Antibody variants against a sulfur carrier protein

The target is the molybdopterin synthase sulfur carrier subunit from Tissierellia.

Target (residues unprefixed): MKVEVRYFATLRSKGIKKETIELPNEMQVSELLEKLNIKDEDVAILLVNGIITTSDTIIQDKDTISLFPPVGGG

Starting antibody Fv (heavy chain H: and light chain L:, each numbered sequentially): VH: EVKLVESEGGLVQPGSSMKFSCTASGFTFSDSNMAWVRQVPGKGLEWVANILVIENLIDYLDSLKSRFIISRDNAKNILYLQMSSLKSEDTATYYCARLRGYFSLDYWGQGTTLTVSS VL: DIVMTQSQKFMSTSVGDRVSVTCKASQNRSKYLAWYQQKPGQSPKALIYSISTRFSGVPDRFTGSGSGTDFTLTINNVQSEDLAYFCQQSSYARFTFGGGTKLEIK

Predicted structure:
Amino acid sequence: MKVEVRYFATLRSKGIKKETIELPNEMQVSELLEKLNIKDEDVAILLVNGIITTSDTIIQDKDTISLFPPVGGG
Amino acid sequence: EVKLVESEGGLVQPGSSMKFSCTASGFTFSDSNMAWVRQVPGKGLEWVANILVIENLIDYLDSLKSRFIISRDNAKNILYLQMSSLKSEDTATYYCARLRGYFSLDYWGQGTTLTVSS
Amino acid sequence: DIVMTQSQKFMSTSVGDRVSVTCKASQNRSKYLAWYQQKPGQSPKALIYSISTRFSGVPDRFTGSGSGTDFTLTINNVQSEDLAYFCQQSSYARFTFGGGTKLEIK
């Protein structure tokens, strides 16, 4: 299956704004983050297909996943 | 100075609707994430809803999602909470608050009390 | 959702003492840990965010520490106005609060 991952702000540290990732099967977002070497704590806001959700959401074929880092302290 | 002022609370019957407003001053409201938090007598603090600048995202406590609507008027610097089908368990003091880094709440309003009683 | 547990609802202390208020989270989201103070009849006031960073204007007698799921607010030189303390954590934009710890000043 193929998914699109979109990175925002400091999560673009590799210079990538988005990428298409081929996955062998359906999995939780938490499993995808582990494969991408992204710590759970580094994601403050998670969208799947534009809908705010949590990392236990099951990823399906053609999903768009958007990752936003924490808002900096004042 | 940052100020958040909630509208007057009230006593309503179950099944009623109520709308709270929160007037903001002392900061750029349109650039700020905002939340509603309530303090339930005997049970403490409970998050109600947030409205985020990024992507205009809105989220609610799951149990409130069908009955509560958060909105904002950036031209007037007002945050709103529309509450419908009110139940006795909605009795609480409601606070508007500004969200900052790591979803911390750096400024809170004075609070406004809703009592839902037959 | 994260469950935040403050196991001590009340703590007795005296002015000038050093006390530690504890908070346990059901999940490890350390950076999203904040502490608030509330006086009777007043709204909460922000003390600390991201485990240990004080908000501007917060006295250095308030210190935050911890890691993983175990967090502590340490209050040095307890004042007569020190009353209730709540921890808070967020996960994916949702927040939960501890039940609070009330200091009883003697």

All structures and binding changes here are computed predictions, not measurements.

1. Would H:I54M with H:E55L be worth keeping? Prediction: Not especially; binding barely changes. H:Met54 keeps isoleucine's packing on the target's Phe68 and adds Ile45, while H:Leu55, like the glutamate before it, only grazes the surface. The extra hydrophobic contact brings no clear benefit, and the starting design remains the running best.

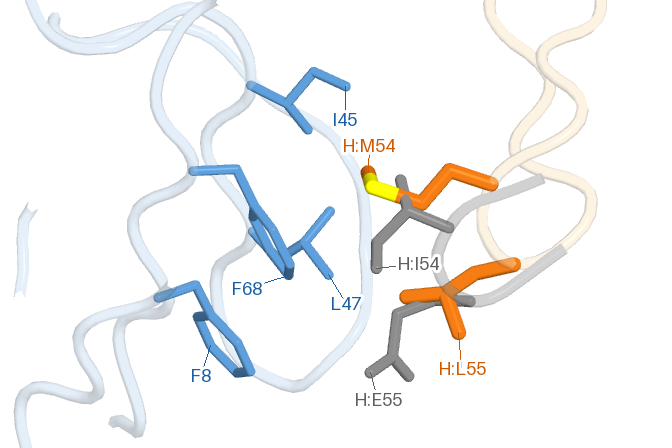
H:I54M and H:E55L near Ile45, Leu47 and Phe68, with old side chains gray, new ones orange and target residues blue. Throughout, dashed lines are the polar contacts of just the one model drawn; a bond that most other predictions lack is treated as absent in the text.

2. How does H:R100G with L:Y32V compare with the running best? Prediction: It falls far short. H:Arg100 only brushes Gly74, but L:Tyr32 hydrogen-bonds to the Glu41 backbone and packs against Glu41, Ala44 and Pro70. Valine lacks that reach and hydroxyl, while glycine may loosen the heavy-chain loop. The variant has no reliable placement on the target.

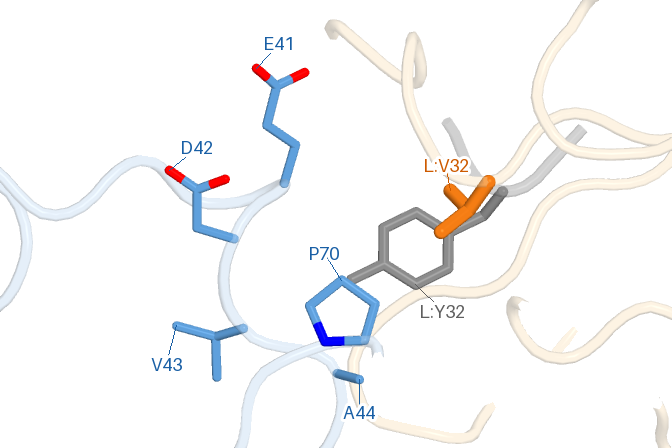
L:Y32V near Glu41, Ala44 and Pro70.

3. Does H:D59I with L:R29Y retain less affinity than the running best? Prediction: No, about the same. H:Ile59 rests on Ile52 as aspartate does. L:Tyr29 loses arginine's Asp40 salt bridge and its hydrogen bonds to the Asp40 and Val43 backbone. These may be dispensable, or offset by new packing on Ala44 and Ile45. Neither replacement is kept.

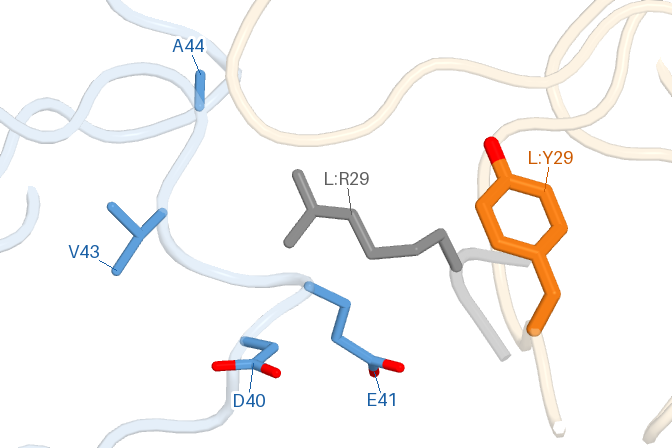
L:R29Y near Asp40 and Val43.

4. Suppose H:Y102R and L:Y92S are introduced: what happens to binding? Prediction: It probably weakens greatly. H:Tyr102 lies against Pro70, while L:Tyr92, in CDR-L3, hydrogen-bonds to Asp40 and nestles among Asp40, Val43, Leu46, Thr54 and Ser55. Losing both rings plausibly removes important packing, though the new contacts are uncertain.

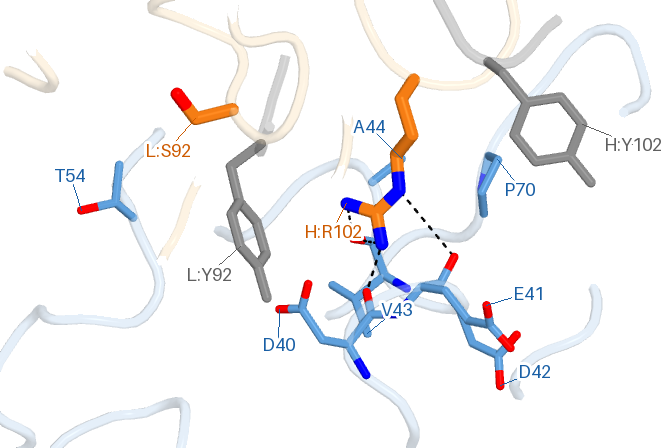
L:Y92S and H:Y102R near Asp40, Val43, Thr54 and Pro70.

5. What is the consequence of L:Y32F with L:Y92R? Prediction: Reduced binding. Phenylalanine keeps the ring but lacks a hydroxyl for the Glu41 backbone. Arginine might pair with Asp40, yet seems a poor substitute for tyrosine's broad packing face. No dependable arrangement emerges.

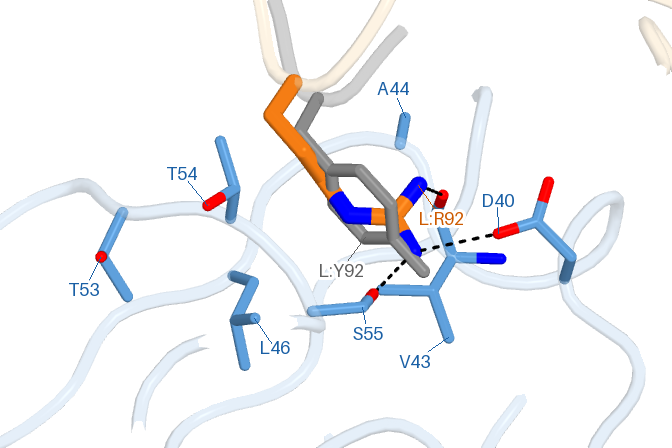
L:Y92R near Asp40, Val43 and Leu46.

6. Would H:L52A with L:R29K be worth adopting? Prediction: No, binding declines sharply. Alanine probably cannot reach Ile45 as H:Leu52 does from CDR-H2. Lysine preserves the charge facing Asp40, but not arginine's forked hydrogen-bonding group. The complex is uncertain, and either replacement could be responsible.

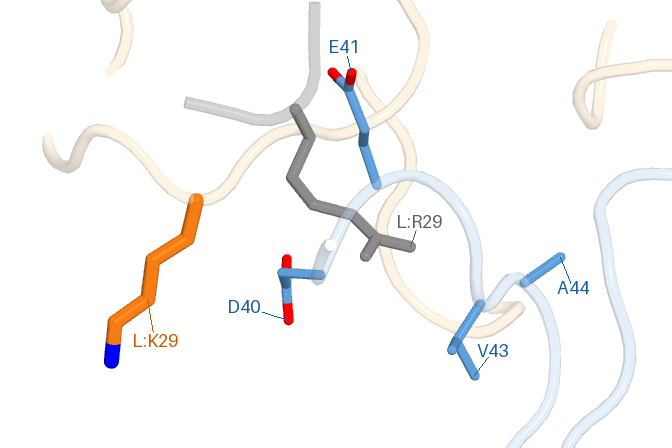
L:R29K laid onto the earlier pose, near Asp40 and Val43.

7. How does H:F103I with L:S30R compare with the running best? Prediction: It matches closely. Isoleucine gives up phenylalanine's packing on Ala44 and Ile45, which neighbouring H:Tyr102 takes over. L:Arg30 forms a salt bridge with Asp40, whereas serine only skims Glu41. Gains and losses may cancel, and neither replacement is kept.

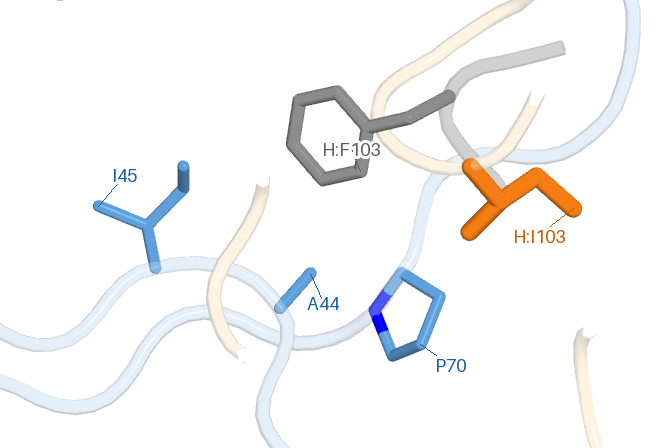
H:F103I near Ala44, Ile45 and Pro70.

8. Does H:D59Y with L:Y92W retain less affinity than the running best? Prediction: Yes, much less. Tryptophan is aromatic, but larger than tyrosine and without its hydroxyl for Asp40. H:Tyr59 also adds bulk where aspartate meets Ile52. Crowding is possible, but no trustworthy structure shows it.

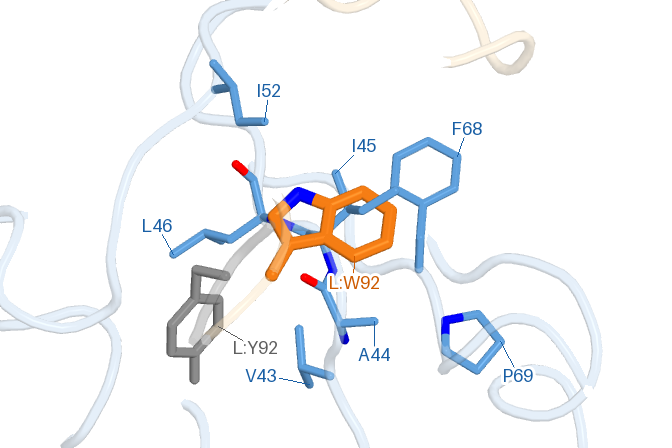
L:Y92W laid onto the earlier pose, near Val43, Leu46 and Ile52.

9. Suppose H:F103L and L:Y92R are introduced: what happens to binding? Prediction: It probably becomes far weaker. Rings disappear from beside Ala44 and Ile45 and from beside Val43 and Leu46, leaving the placement unresolved. Since variant 7 tolerates an aliphatic residue at H:103, suspicion falls more on L:Arg92.

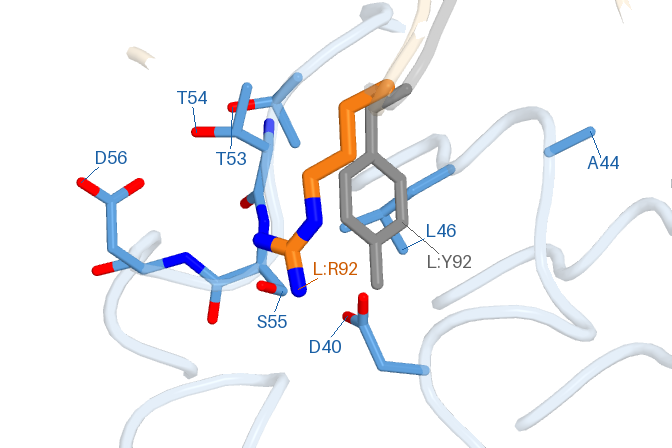
L:Y92R laid onto the earlier pose, near Asp40, Leu46 and Ser55.

10. What follows from H:N33R with L:Y92R? Prediction: Greatly reduced binding. H:Asn33, in CDR-H1, has no stable target contact to lose, whereas L:Tyr92 is closely packed. Losing that ring may explain the decline, though a bulky charge at H:33 could contribute. Neither arginine can be placed confidently.

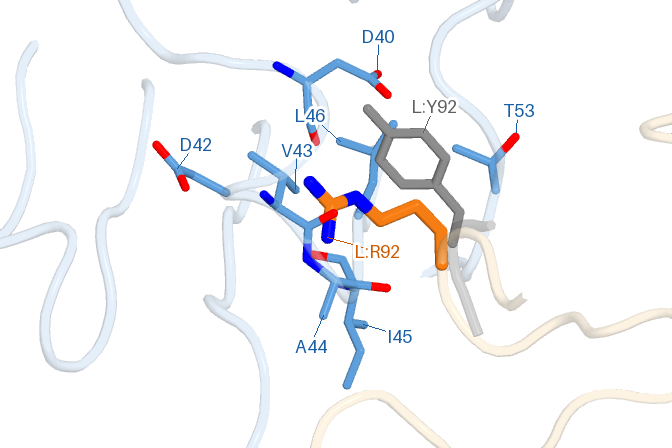
L:Y92R laid onto the earlier pose, near Asp40, Val43 and Leu46.

11. Would H:I54G with L:Y92Q be worth keeping? Prediction: No, binding declines steeply. Glycine leaves no side chain to cover Phe68. Glutamine can hydrogen-bond but offers Val43 and Leu46 little nonpolar surface. Both patches probably suffer, although the new geometry is unclear.

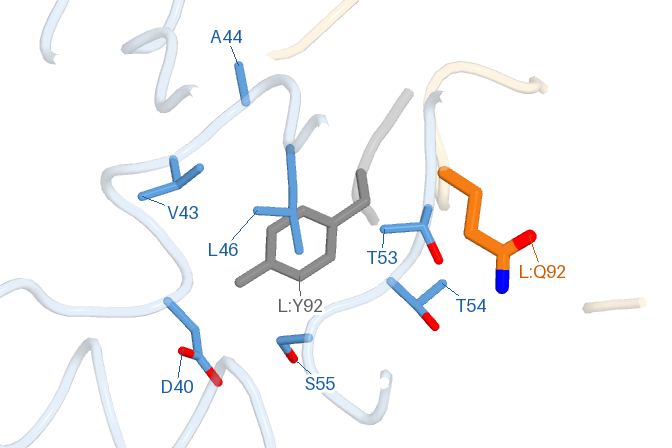
L:Y92Q near Asp40, Val43 and Leu46.

12. How does H:R100K with L:Y92W compare with the running best? Prediction: It falls far below. Lysine conserves the charge of a residue that only brushes Gly74, so a poor tryptophan fit at the tyrosine site is the likelier cause. Without a settled pose, that remains an inference.

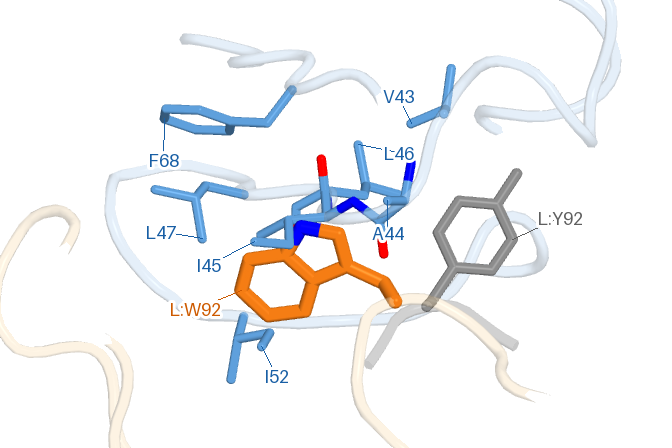
L:Y92W laid onto the earlier pose, near Val43, Ile45 and Leu46.

13. Does L:S30G with L:Y92R retain less affinity than the running best? Prediction: Yes, it retains less. L:Ser30 has only a glancing contact with Glu41, which again points toward lost tyrosine packing, though the new contacts cannot be assigned. The starting design is still the running best.

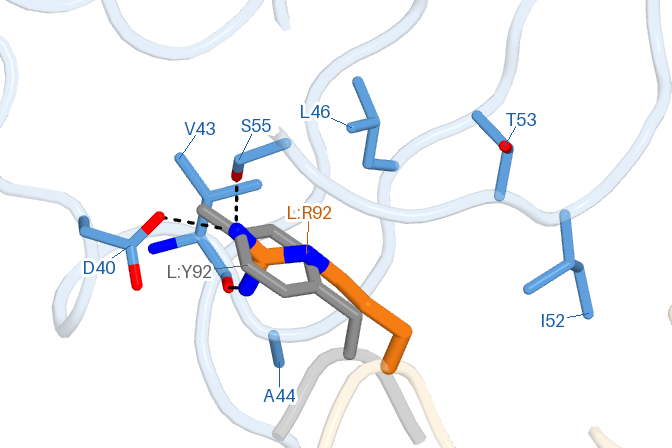
L:Y92R near Asp40, Leu46 and Ser55.

14. Suppose H:F103H and L:S91R are introduced: what happens to binding? Prediction: It likely improves. Where serine makes no lasting contact, L:Arg91 forms a salt bridge with Asp40 and a hydrogen bond with Ser55, adding complementary charge while L:Tyr92 stays. H:His103 shifts to Pro70, leaving Ala44 and Ile45 to H:Tyr102, which also reaches Val71. Together these gains appear to outweigh lost light-chain hydrogen bonds to the Glu41 and Ala44 backbone. Both replacements enter the running best.

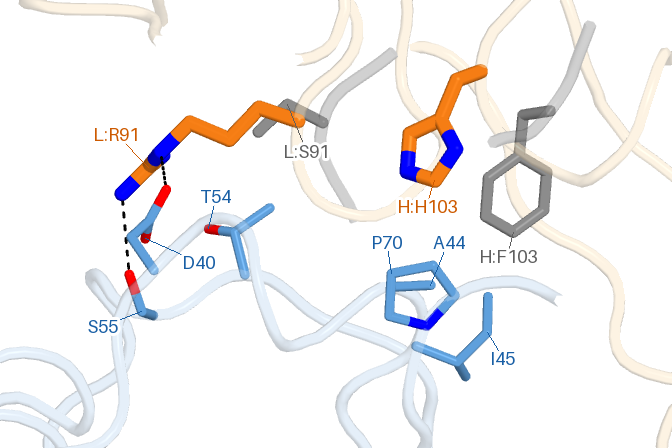
H:F103H and L:S91R near Asp40, Ala44, Ser55 and Pro70.

15. What is the consequence of H:I54L with L:Y49W? Prediction: Enhanced binding. Leucine holds Phe68 and adds Ile45. Framework residue L:Tyr49 has no steady contact in the running best, but the larger tryptophan lies against Gly73, whose lack of a side chain lets a ring approach closely. In CDR-H3, H:Arg100 and H:Tyr102 gain hydrogen bonds to the backbone of Gly72 and Gly74, respectively, although L:Arg29 loses its salt bridges. Both replacements are carried forward.

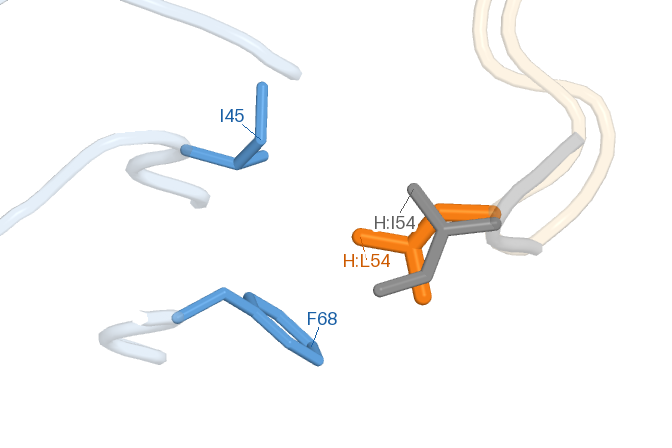
H:I54L near Ile45 and Phe68.

16. Would H:E55G with L:W49Y be worth adopting? Prediction: No, binding declines sharply. Restoring tyrosine loses the Gly73 packing, and CDR-H3 hydrogen bonds to Gly72 and Gly74 vanish too. This suggests tryptophan steadies the target's tail. H:Gly55 loses only faint contacts with Leu47 and Phe68, but its flexibility may also matter.

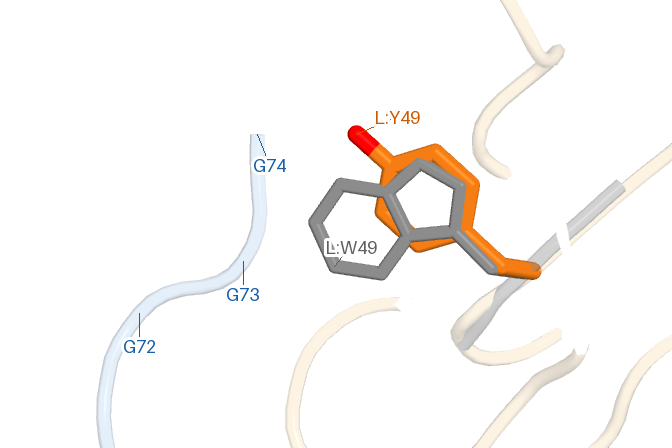
L:W49Y near Gly72, Gly73 and Gly74.

17. How does H:L54Y with H:G101I compare with the running best? Prediction: It falls far short. H:Leu54 fits against Ile45 and Phe68, and H:Gly101 lightly meets Val71 and Gly74. Larger side chains may crowd either site or distort CDR-H3, but the modelled complex is too uncertain to tell.

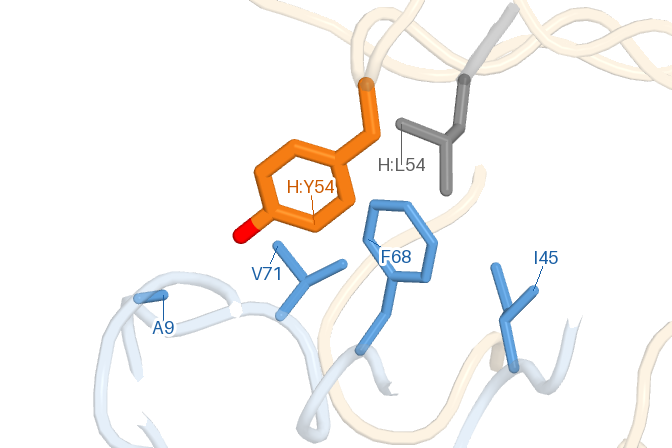
H:L54Y near Ile45, Phe68 and Val71.

18. Does L:Y32L with L:R91H retain less affinity than the running best? Prediction: Yes, far less. Leucine merely grazes Glu41, losing tyrosine's hydrogen bond there and its packing on Pro70 and Gly74. Histidine offers Asp40 a hydrogen bond in place of a salt bridge. CDR-H3 also loses bonds to the tail, and a renewed salt bridge from L:Arg29 to Asp40 apparently cannot compensate.

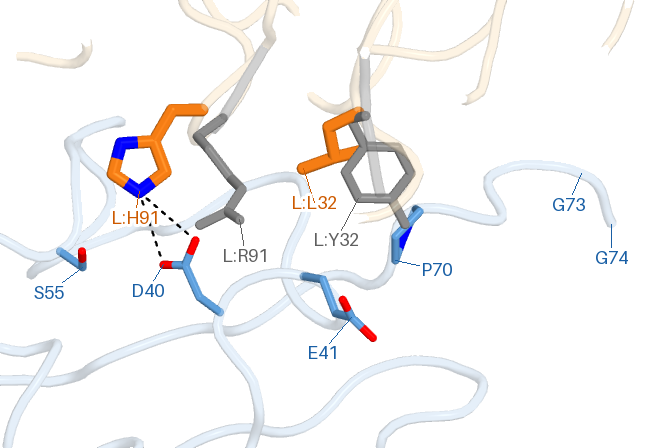
L:Y32L and L:R91H near Asp40, Glu41, Pro70 and Gly74.

The overall best is variant 15, carrying H:I54L, H:F103H, L:Y49W and L:S91R. Its predicted binding is far better than the starting design's, and its interface is modelled with moderate confidence.

Final sequence: VH: EVKLVESEGGLVQPGSSMKFSCTASGFTFSDSNMAWVRQVPGKGLEWVANILVLENLIDYLDSLKSRFIISRDNAKNILYLQMSSLKSEDTATYYCARLRGYHSLDYWGQGTTLTVSS VL: DIVMTQSQKFMSTSVGDRVSVTCKASQNRSKYLAWYQQKPGQSPKALIWSISTRFSGVPDRFTGSGSGTDFTLTINNVQSEDLAYFCQQSRYARFTFGGGTKLEIK

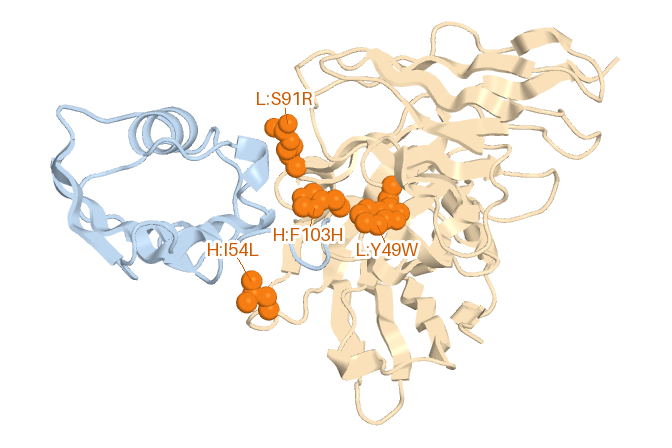
The final complex, with the target pale blue, the binder pale orange and side chains that differ from the start as orange spheres.

What does this target want from a binder? Around acidic Asp40 and Glu41, the predictions favor tyrosines at L:92 and L:32, which combine packing with hydrogen bonding, and arginine alongside at L:91. On the hydrophobic patch of Ile45, Leu47 and Phe68, they favor medium aliphatic side chains, here leucines at H:52, H:54 and H:57. For the tail from Pro70 to Gly74, they favor tryptophan at L:49, packing from H:Tyr102 and H:His103, and CDR-H3 hydrogen bonds to the target's backbone.

They disfavor variants that replace either light-chain tyrosine, strip the side chain back at H:52 or H:54, or enlarge H:54 and H:101 together. Because every variant pairs two replacements, each single-position preference remains an inference.